A lysine sits on a loop just past a strand of the target, a META domain-containing protein from Spirosoma, and an 88-residue minibinder is modelled against that strand and its surroundings. All structures and effects on binding described here are computed predictions, with no laboratory measurement behind them.

The target sequence is: MKALVLVCLAALTMSFSGCERNTDTVVPANAEQLTGNWTLLEADYPVTLLIERGMQTWEREPDKAFRLSGESSVNLYTTTLTYKDPAAADITIGPVSSTKRAGPPEALAFELTYFNRLQAVTRYELTSQNRLRLFYTQDNERGVLVYEKR

The starting binder is: DSDSFSFEDYDVDHDKVLELAKEELGDKDYKLKNVFIAEYDPEEDGAEYNYDLSFVFKKDGEKRYVDVYYNKDKDEYYVKEITEEEFL

The two are predicted to dock like this:
Amino acid sequence: MKALVLVCLAALTMSFSGCERNTDTVVPANAEQLTGNWTLLEADYPVTLLIERGMQTWEREPDKAFRLSGESSVNLYTTTLTYKDPAAADITIGPVSSTKRAGPPEALAFELTYFNRLQAVTRYELTSQNRLRLFYTQDNERGVLVYEKR
Amino acid sequence: DSDSFSFEDYDVDHDKVLELAKEELGDKDYKLKNVFIAEYDPEEDGAEYNYDLSFVFKKDGEKRYVDVYYNKDKDEYYVKEITEEEFL
């Protein structure tokens, strides 16, 4: 895990000598790197994941941080990612909503497994600009969903 | 980019159908896990309803399933708890 973290606290004050440079370069460490289009690696079917900020459509759940959406093996899907502890990248994945398309039984089985694993995610790691790891734990299964940025 | 799914793309009141599903379930300890939505055209598909939503709720490893059907022309809902076999 890379520990490159840049924190700027100048938002509360109108700093005059160094703040403009910090303002130009300050980005929340995980926000920009997490957003974007991702593809699930080592999957039997193409699976995409779009991560974006845009919590206004979920006003009833103001603690949501990101909207997640994409296409799995058969259906389009959406869910949410909220932080329990941003410093530790501890997160909760919300309920998955999806379309209800018909498809081959094996593709539908893959999809349900993917949704179950995604919903069991408890933390993430960004190991590079192009690699996102979502760590899940459910029942007797621990694992990782690995995505590559497009 | 056009792969995103949005519940607002469907002409059905999300809060209403979720409320109906929760009322049918009757146990607030169950938490929403999944929602599946299908849209039908009665003229082309011969369906009695425009929308078929399947809700999956979970409590400590136990799952319960509720279907909500909505006919937008009649503004009528049909709600039914179903078995796992019916859902699958």
């Amino acid at each position: 895990m890379k520990a490159l973290v840049l924190v700027c606290l100048a938002a509360l004050t109108m700093s005059f000598s160094g703040c403009e440079r910090n303002t130009d370069t300050v980005v929340p460490a995980n926000a920009e790197q997490l957003t974007g289009n991702w593809t699930l690696l080592e999957a039997d079917y193409p699976v995409t994941l779009l991560i974006e900020r845009g919590m206004q459509t979920w006003e009833r759940e103001p603690d949501k941080a990101f909207r997640l959406s994409g296409e799995s093996s058969v259906n389009l899907y959406t869910t949410t990612l909220t932080y329990k502890d941003p410093a530790a990248a501890d997160i909760t994945i919300g309920p998955v909503s999806s379309t209800k398309r018909a498809g081959p039984p094996e593709a539908l089985a893959f999809e349900l497994t993917y949704f179950n694993r995604l919903q069991a995610v408890t933390r993430y790691e960004l190991t590079s600009q192009n690699r996102l790891r979502l760590f899940y734990t459910q029942d007797n299964e621990r694992g990782v969903l690995v995505y590559e940025k497009r | 980019d056009s792969d995103s799914f949005s519940f607002e793309d469907y002409d059905v009141d999300h809060d209403k159908v979720l409320e109906l599903a929760k009322e049918e379930l009757g146990d607030k300890d169950y938490k929403l896990k999944n929602v599946f939505i299908a849209e039908y055209d009665p003229e082309e598909d011969g369906a009695e309803y425009n929308y078929d939503l399947s809700f999956v709720f979970k409590k400590d490893g136990e799952k319960r399933y509720v279907d909500v059907y909505y006919n937008k022309d009649k503004d009528e809902y049909y709600v039914k708890e179903i078995t796992e076999e019916e859902f699958l």

The lysine is target K100. It forms a salt bridge with binder D52 and a hydrogen bond with S54, while F36 and A38 rest against it. The binder's first strand uses the backbones of K33, V35 and I37 to pair with target V96, S98 and K100. From the binder's N-terminal loop, F5 lies across target L76 to T78 and S97 to T99.

Every mutation is in the binder. Each mutant is compared with the reference, the best design so far, which at first is the starting binder.

## I37V

What happens when I37, in the binder's first strand, becomes valine? Predicted binding is much weaker. I37 makes backbone hydrogen bonds to target S98 and K100, and the mutant cannot be placed on the target with confidence. Valine keeps the backbone groups and suits strands well, so the lost carbon may matter for how this segment packs.

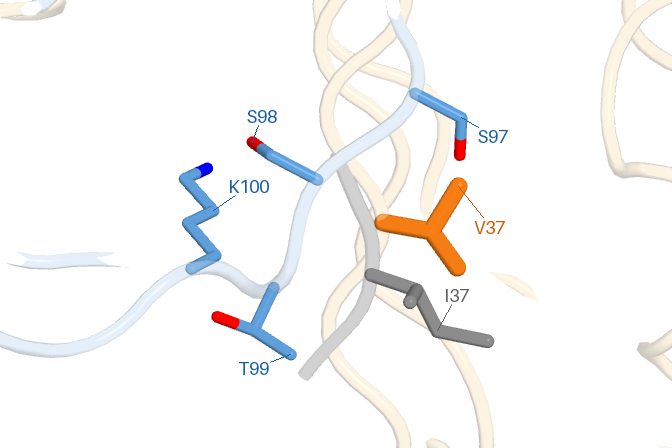
I37V is shown with target S97 to K100, with the old side chain in gray, the new one in orange and target residues in blue. These views use one predicted model apiece and draw its polar contacts as dashes; the description keeps to bonds found in a majority of the models.

## I37Q

How does glutamine fare at the same position? I37Q is expected to reduce affinity. The pairing with target S98 and K100 gives way to an uncertain placement. Glutamine is polar and lacks isoleucine's branch near the backbone, so it may support the strand less well.

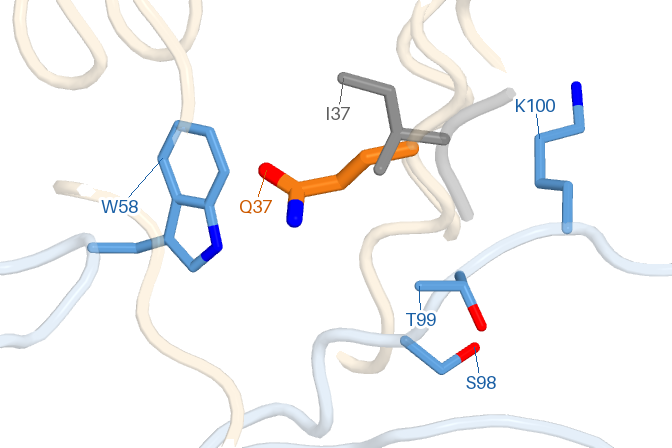
I37Q appears with target W58, S98, T99 and K100.

## F5Y

What does a hydroxyl on F5, in the N-terminal loop, do? F5Y is predicted to bind far worse. The original ring lies across target L76 to T78 and S97 to T99, and its backbone hydrogen-bonds to R67. No reliable pose emerges with tyrosine, whose hydroxyl may lack either room or a polar partner.

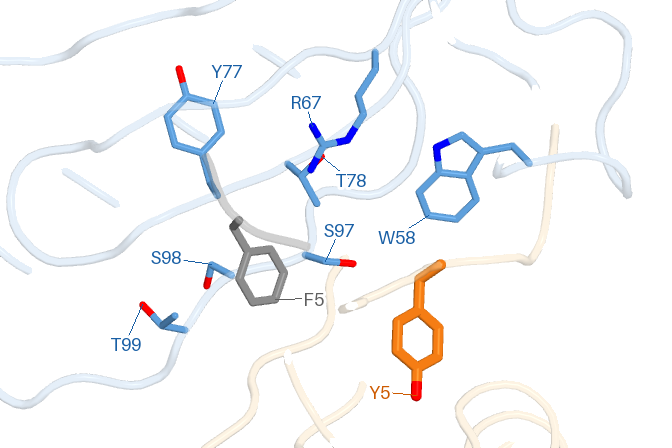
F5Y, laid onto the earlier design's pose, is shown near target R67, Y77, T78 and S97 to T99.

## I37R

What if strand position 37 carries a positive charge? I37R is expected to be a much weaker binder. Isoleucine pairs with target S98 and K100, whereas the arginine mutant has no dependable binding mode. Charge near K100 could contribute, but neutral replacements also fare poorly, which points to the loss of isoleucine's shape.

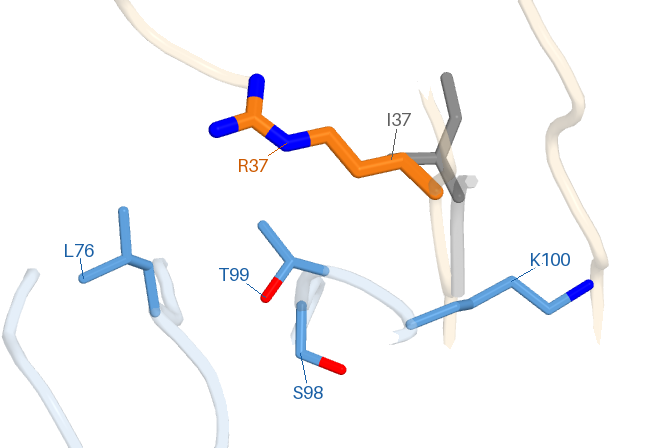
I37R is drawn beside target L76, S98, T99 and K100.

## D52Y

What comes of replacing D52, in the binder's second strand, with tyrosine? The mutation is predicted to diminish binding sharply. Aspartate forms a salt bridge with target K100, which a neutral ring cannot do. The mutant's position is uncertain, but the result suggests that the charge pair helps hold the complex together.

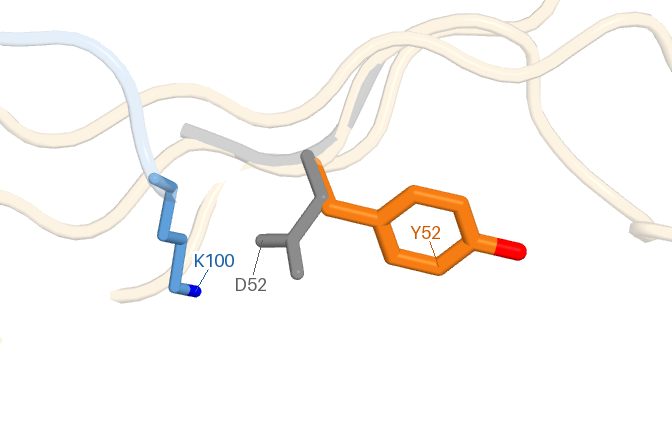
D52Y, laid onto the earlier design's pose, is shown with target K100.

## F5N

How does asparagine do in place of the loop's F5? Predicted binding is far weaker with F5N. A small polar amide probably cannot cover the surface that the ring spans between target L76 and S97, and the model finds no convincing arrangement of the two proteins.

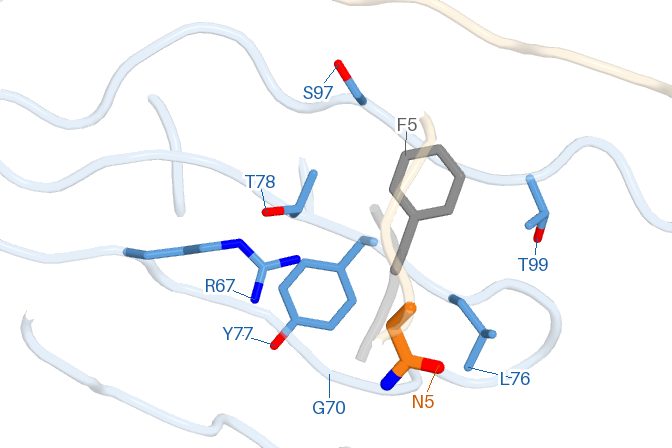
F5N, overlaid on the earlier design's pose, appears near target R67, L76 to T78, S97 and T99.

## V35K

What is the effect of lysine at V35, within the first strand? V35K is expected to reduce affinity greatly. Valine rests against target S97 while its backbone bonds to V96 and S98. The mutant has no trustworthy pose, perhaps because a long, charged side chain fits poorly where the strands meet.

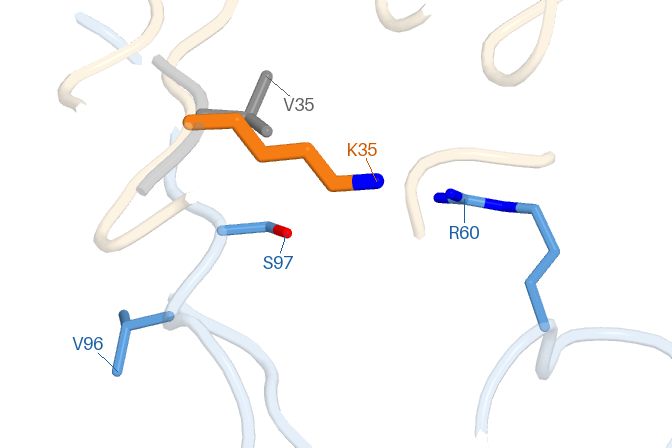
V35K is shown with target R60, V96 and S97.

## F5S

What happens when F5 shrinks to serine? F5S is predicted to bind worse. Serine offers almost none of the ring's nonpolar surface to target L76, Y77 and their neighbours, and the binder's placement becomes doubtful. Together with tyrosine and asparagine, it suggests that this position favors a ring without polar groups.

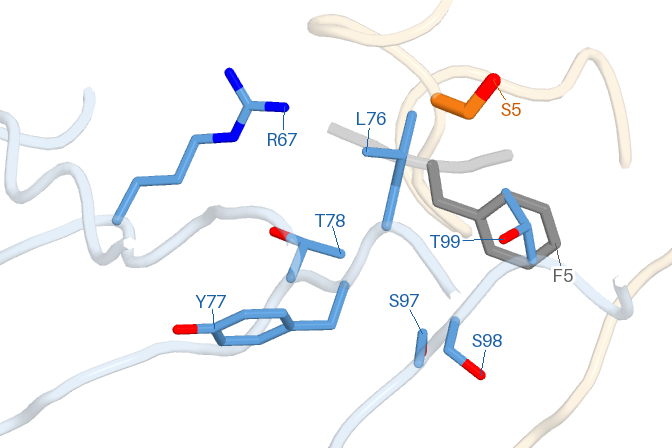
F5S appears with target R67, L76 to T78 and S97 to T99.

## Y10K

How does the binder respond to lysine at Y10, further along the loop? Y10K is expected to be a weaker binder. Tyrosine only grazes target T99, yet the mutant cannot be positioned reliably. So light a contact hardly explains this, and the ring may also help shape the binder's loop.

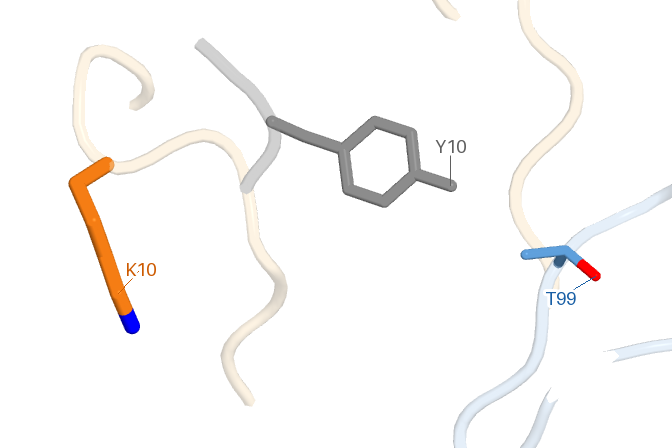
Y10K, laid onto the earlier design's pose, is drawn with target T99.

## F36E

What does glutamate do in place of the first strand's F36? It is predicted to diminish binding severely. The ring lies against target K100, and the mutant yields no credible complex. An acid might seem a natural partner for lysine, but much of that side chain is hydrocarbon, and nonpolar contact appears to matter more here.

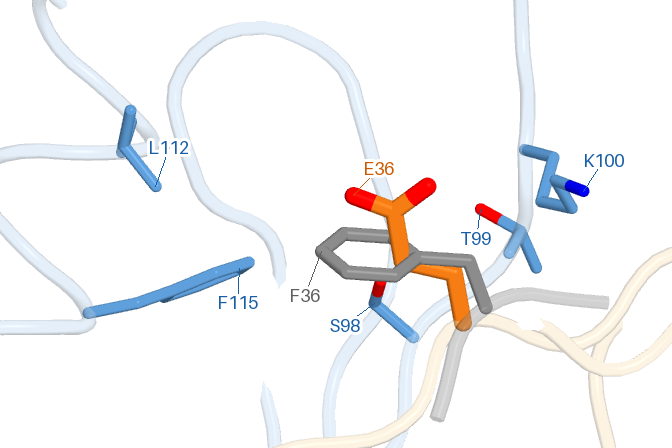
F36E is shown with target S98 to K100, L112 and F115.

## D9M

What follows when D9, in the N-terminal loop, becomes methionine? Predicted binding is much stronger, and D9M becomes the reference. Aspartate has no lasting contact with the target, whereas methionine settles against L76, a natural partner for a flexible, nonpolar side chain.

The pose also shifts. Binder S6 gains a backbone hydrogen bond to target T78, and F7 meets T99. Binder F5 lets go of target R67 and L76, and D3 no longer sits near the like charge of target E71. The gain probably reflects this rearrangement as well as the new contact.

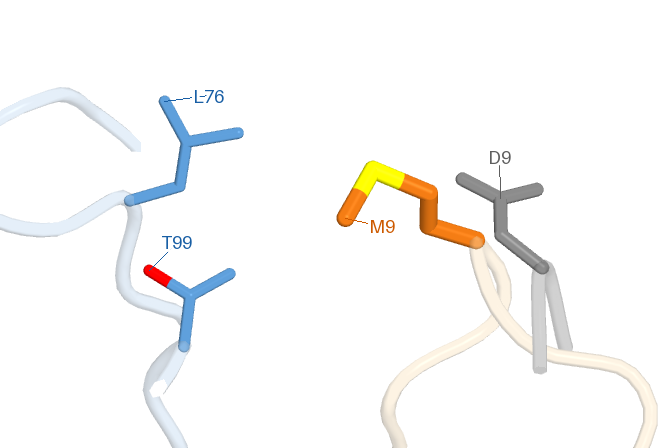
D9M is drawn with target L76 and T99.

## S4F

What does phenylalanine do at loop position 4, with M9 in place? S4F leaves predicted binding about the same, and the reference stays. Serine brushes target P95, and the ring brushes both P95 and T80. Added nonpolar bulk seems to bring little when it makes only glancing contact.

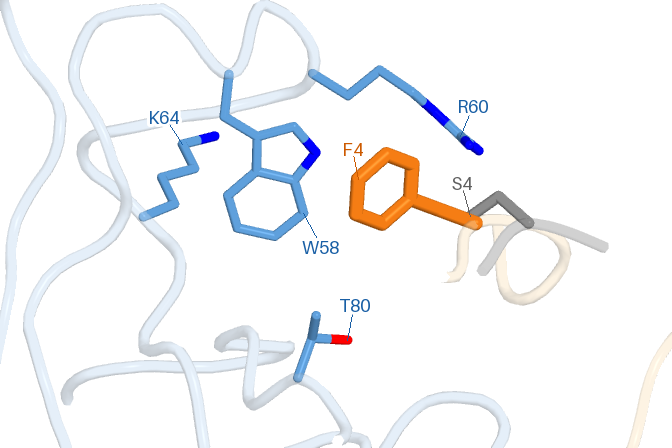
S4F appears with target W58, R60, K64 and T80.

## I37L

How does leucine, an isomer of isoleucine, fare at strand position 37? I37L is predicted to bind much worse. In the current reference, I37 has a backbone hydrogen bond to target S98. Leucine keeps it and adds one to K100 in a shifted pose, so these contacts do not explain the loss. All the replacements here suggest that isoleucine's size and branching matter together.

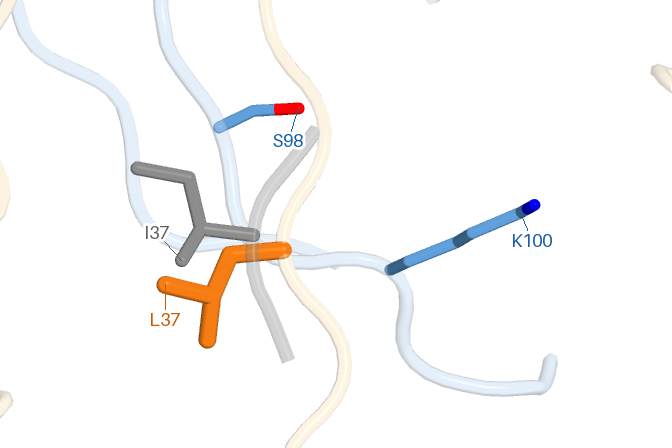
I37L is shown beside target S98 and K100.

## S2K

What is the effect of lysine at S2, near the start of the chain? S2K is expected to leave affinity essentially unchanged and is not carried forward. Neither side chain holds a steady contact with the target, so the added charge probably faces solvent.

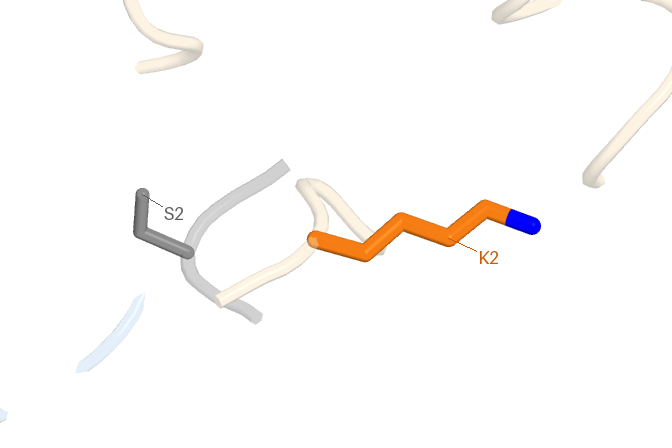
S2K is shown with the old binder laid onto the new pose and no target residue close enough to draw.

## F5L

What happens when the loop's F5 becomes leucine in the D9M background? F5L is expected to reduce affinity substantially. By now F5 only skims target S97, and leucine skims T78 instead. The pose shifts, and binder S6 loses its backbone hydrogen bond to T78. The ring may help arrange the loop, a job for which nonpolar character alone seems insufficient.

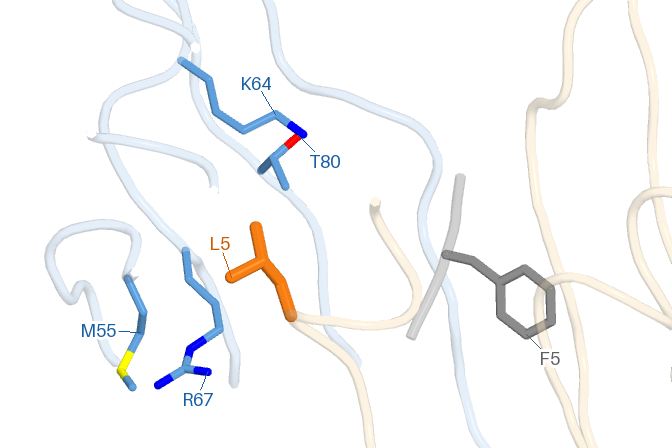
F5L, with the old binder laid onto the new pose, appears with target M55, K64, R67 and T80.

## Y10F

What does removing the hydroxyl from loop residue Y10 do? Y10F is predicted to boost binding, and it joins D9M in the reference. Tyrosine's light touch on target T99 becomes firm packing with phenylalanine, and binder F7 gains contact with target L76 and Y77. Given the lysine result, the ring seems to be the useful part, and without its hydroxyl it may sit closer to the target.

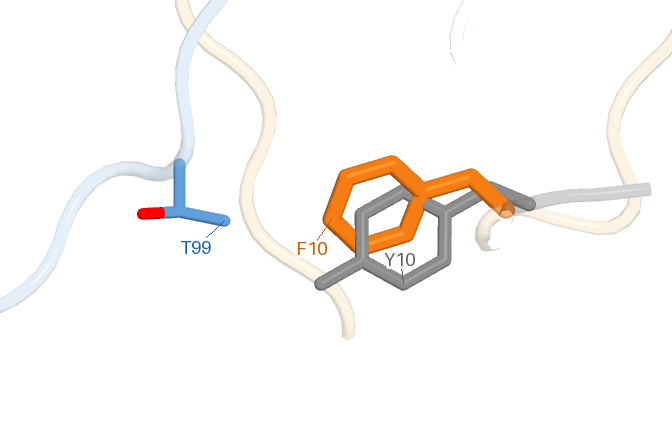
Y10F is drawn beside target T99.

## F7L

How does leucine do in place of the loop's F7? F7L is expected to be a weaker binder, so the reference stands. Phenylalanine spans target L76 to T78 and S97 to T99, but leucine reaches only S97 and S98. Binder F5 moves against S97, and S4 loses a hydrogen bond to target K64. The broad, flat ring seems better able to bridge these target strands.

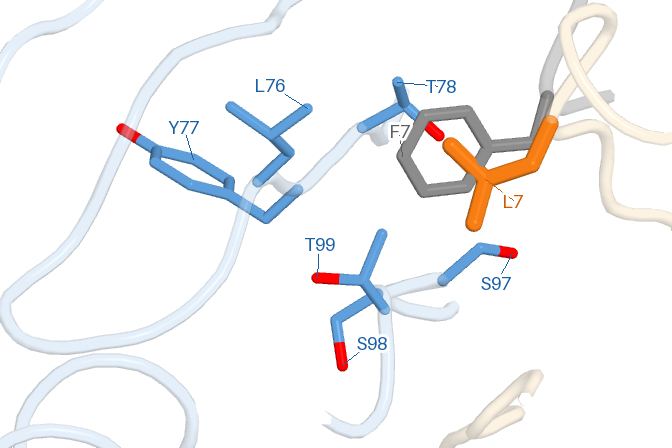
F7L is shown with target L76 to T78 and S97 to T99.

## What the target wants

The best design carries D9M and Y10F. Its interface is modelled with confidence, and it is predicted to bind far better than the starting binder.

Its sequence is: DSDSFSFEMFDVDHDKVLELAKEELGDKDYKLKNVFIAEYDPEEDGAEYNYDLSFVFKKDGEKRYVDVYYNKDKDEYYVKEITEEEFL

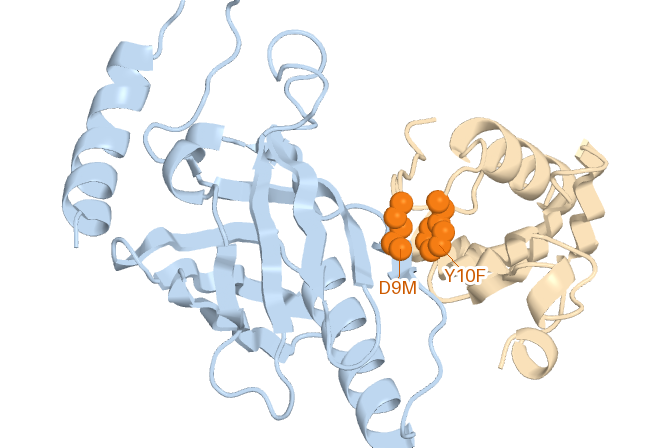
The whole final complex shows the target in pale blue, the binder in pale orange and the side chains that differ from the start as orange spheres.

The predictions favor a binder strand that pairs with target V96 to K100, with compact valine at binder position 35 and isoleucine specifically at 37. Target K100 is best met by both an acid, D52, and a nonpolar ring, F36, with S54 adding a hydrogen bond. Binder K33 also hydrogen-bonds to target N116 and Q119, though no mutant tests its importance.

In the binder's loop, the predictions favor nonpolar side chains over the neighbouring target surface: M9 on L76, F10 on T99, and F7 across the patch that F5 covers at the start. F5 remains preferred even with little direct contact. Around these, the model places binder S4 with target K64, the S6 backbone with T78, and E8 in a salt bridge with R67, while the changes tried at positions 2 and 4 make little difference.

The predictions argue against charges at binder positions 10 and 35 to 37, polar groups at position 5, and trading the acid at 52 for a neutral ring. They also warn against conservative swaps at F5, F7 and I37, where shape appears to count as much as nonpolar character.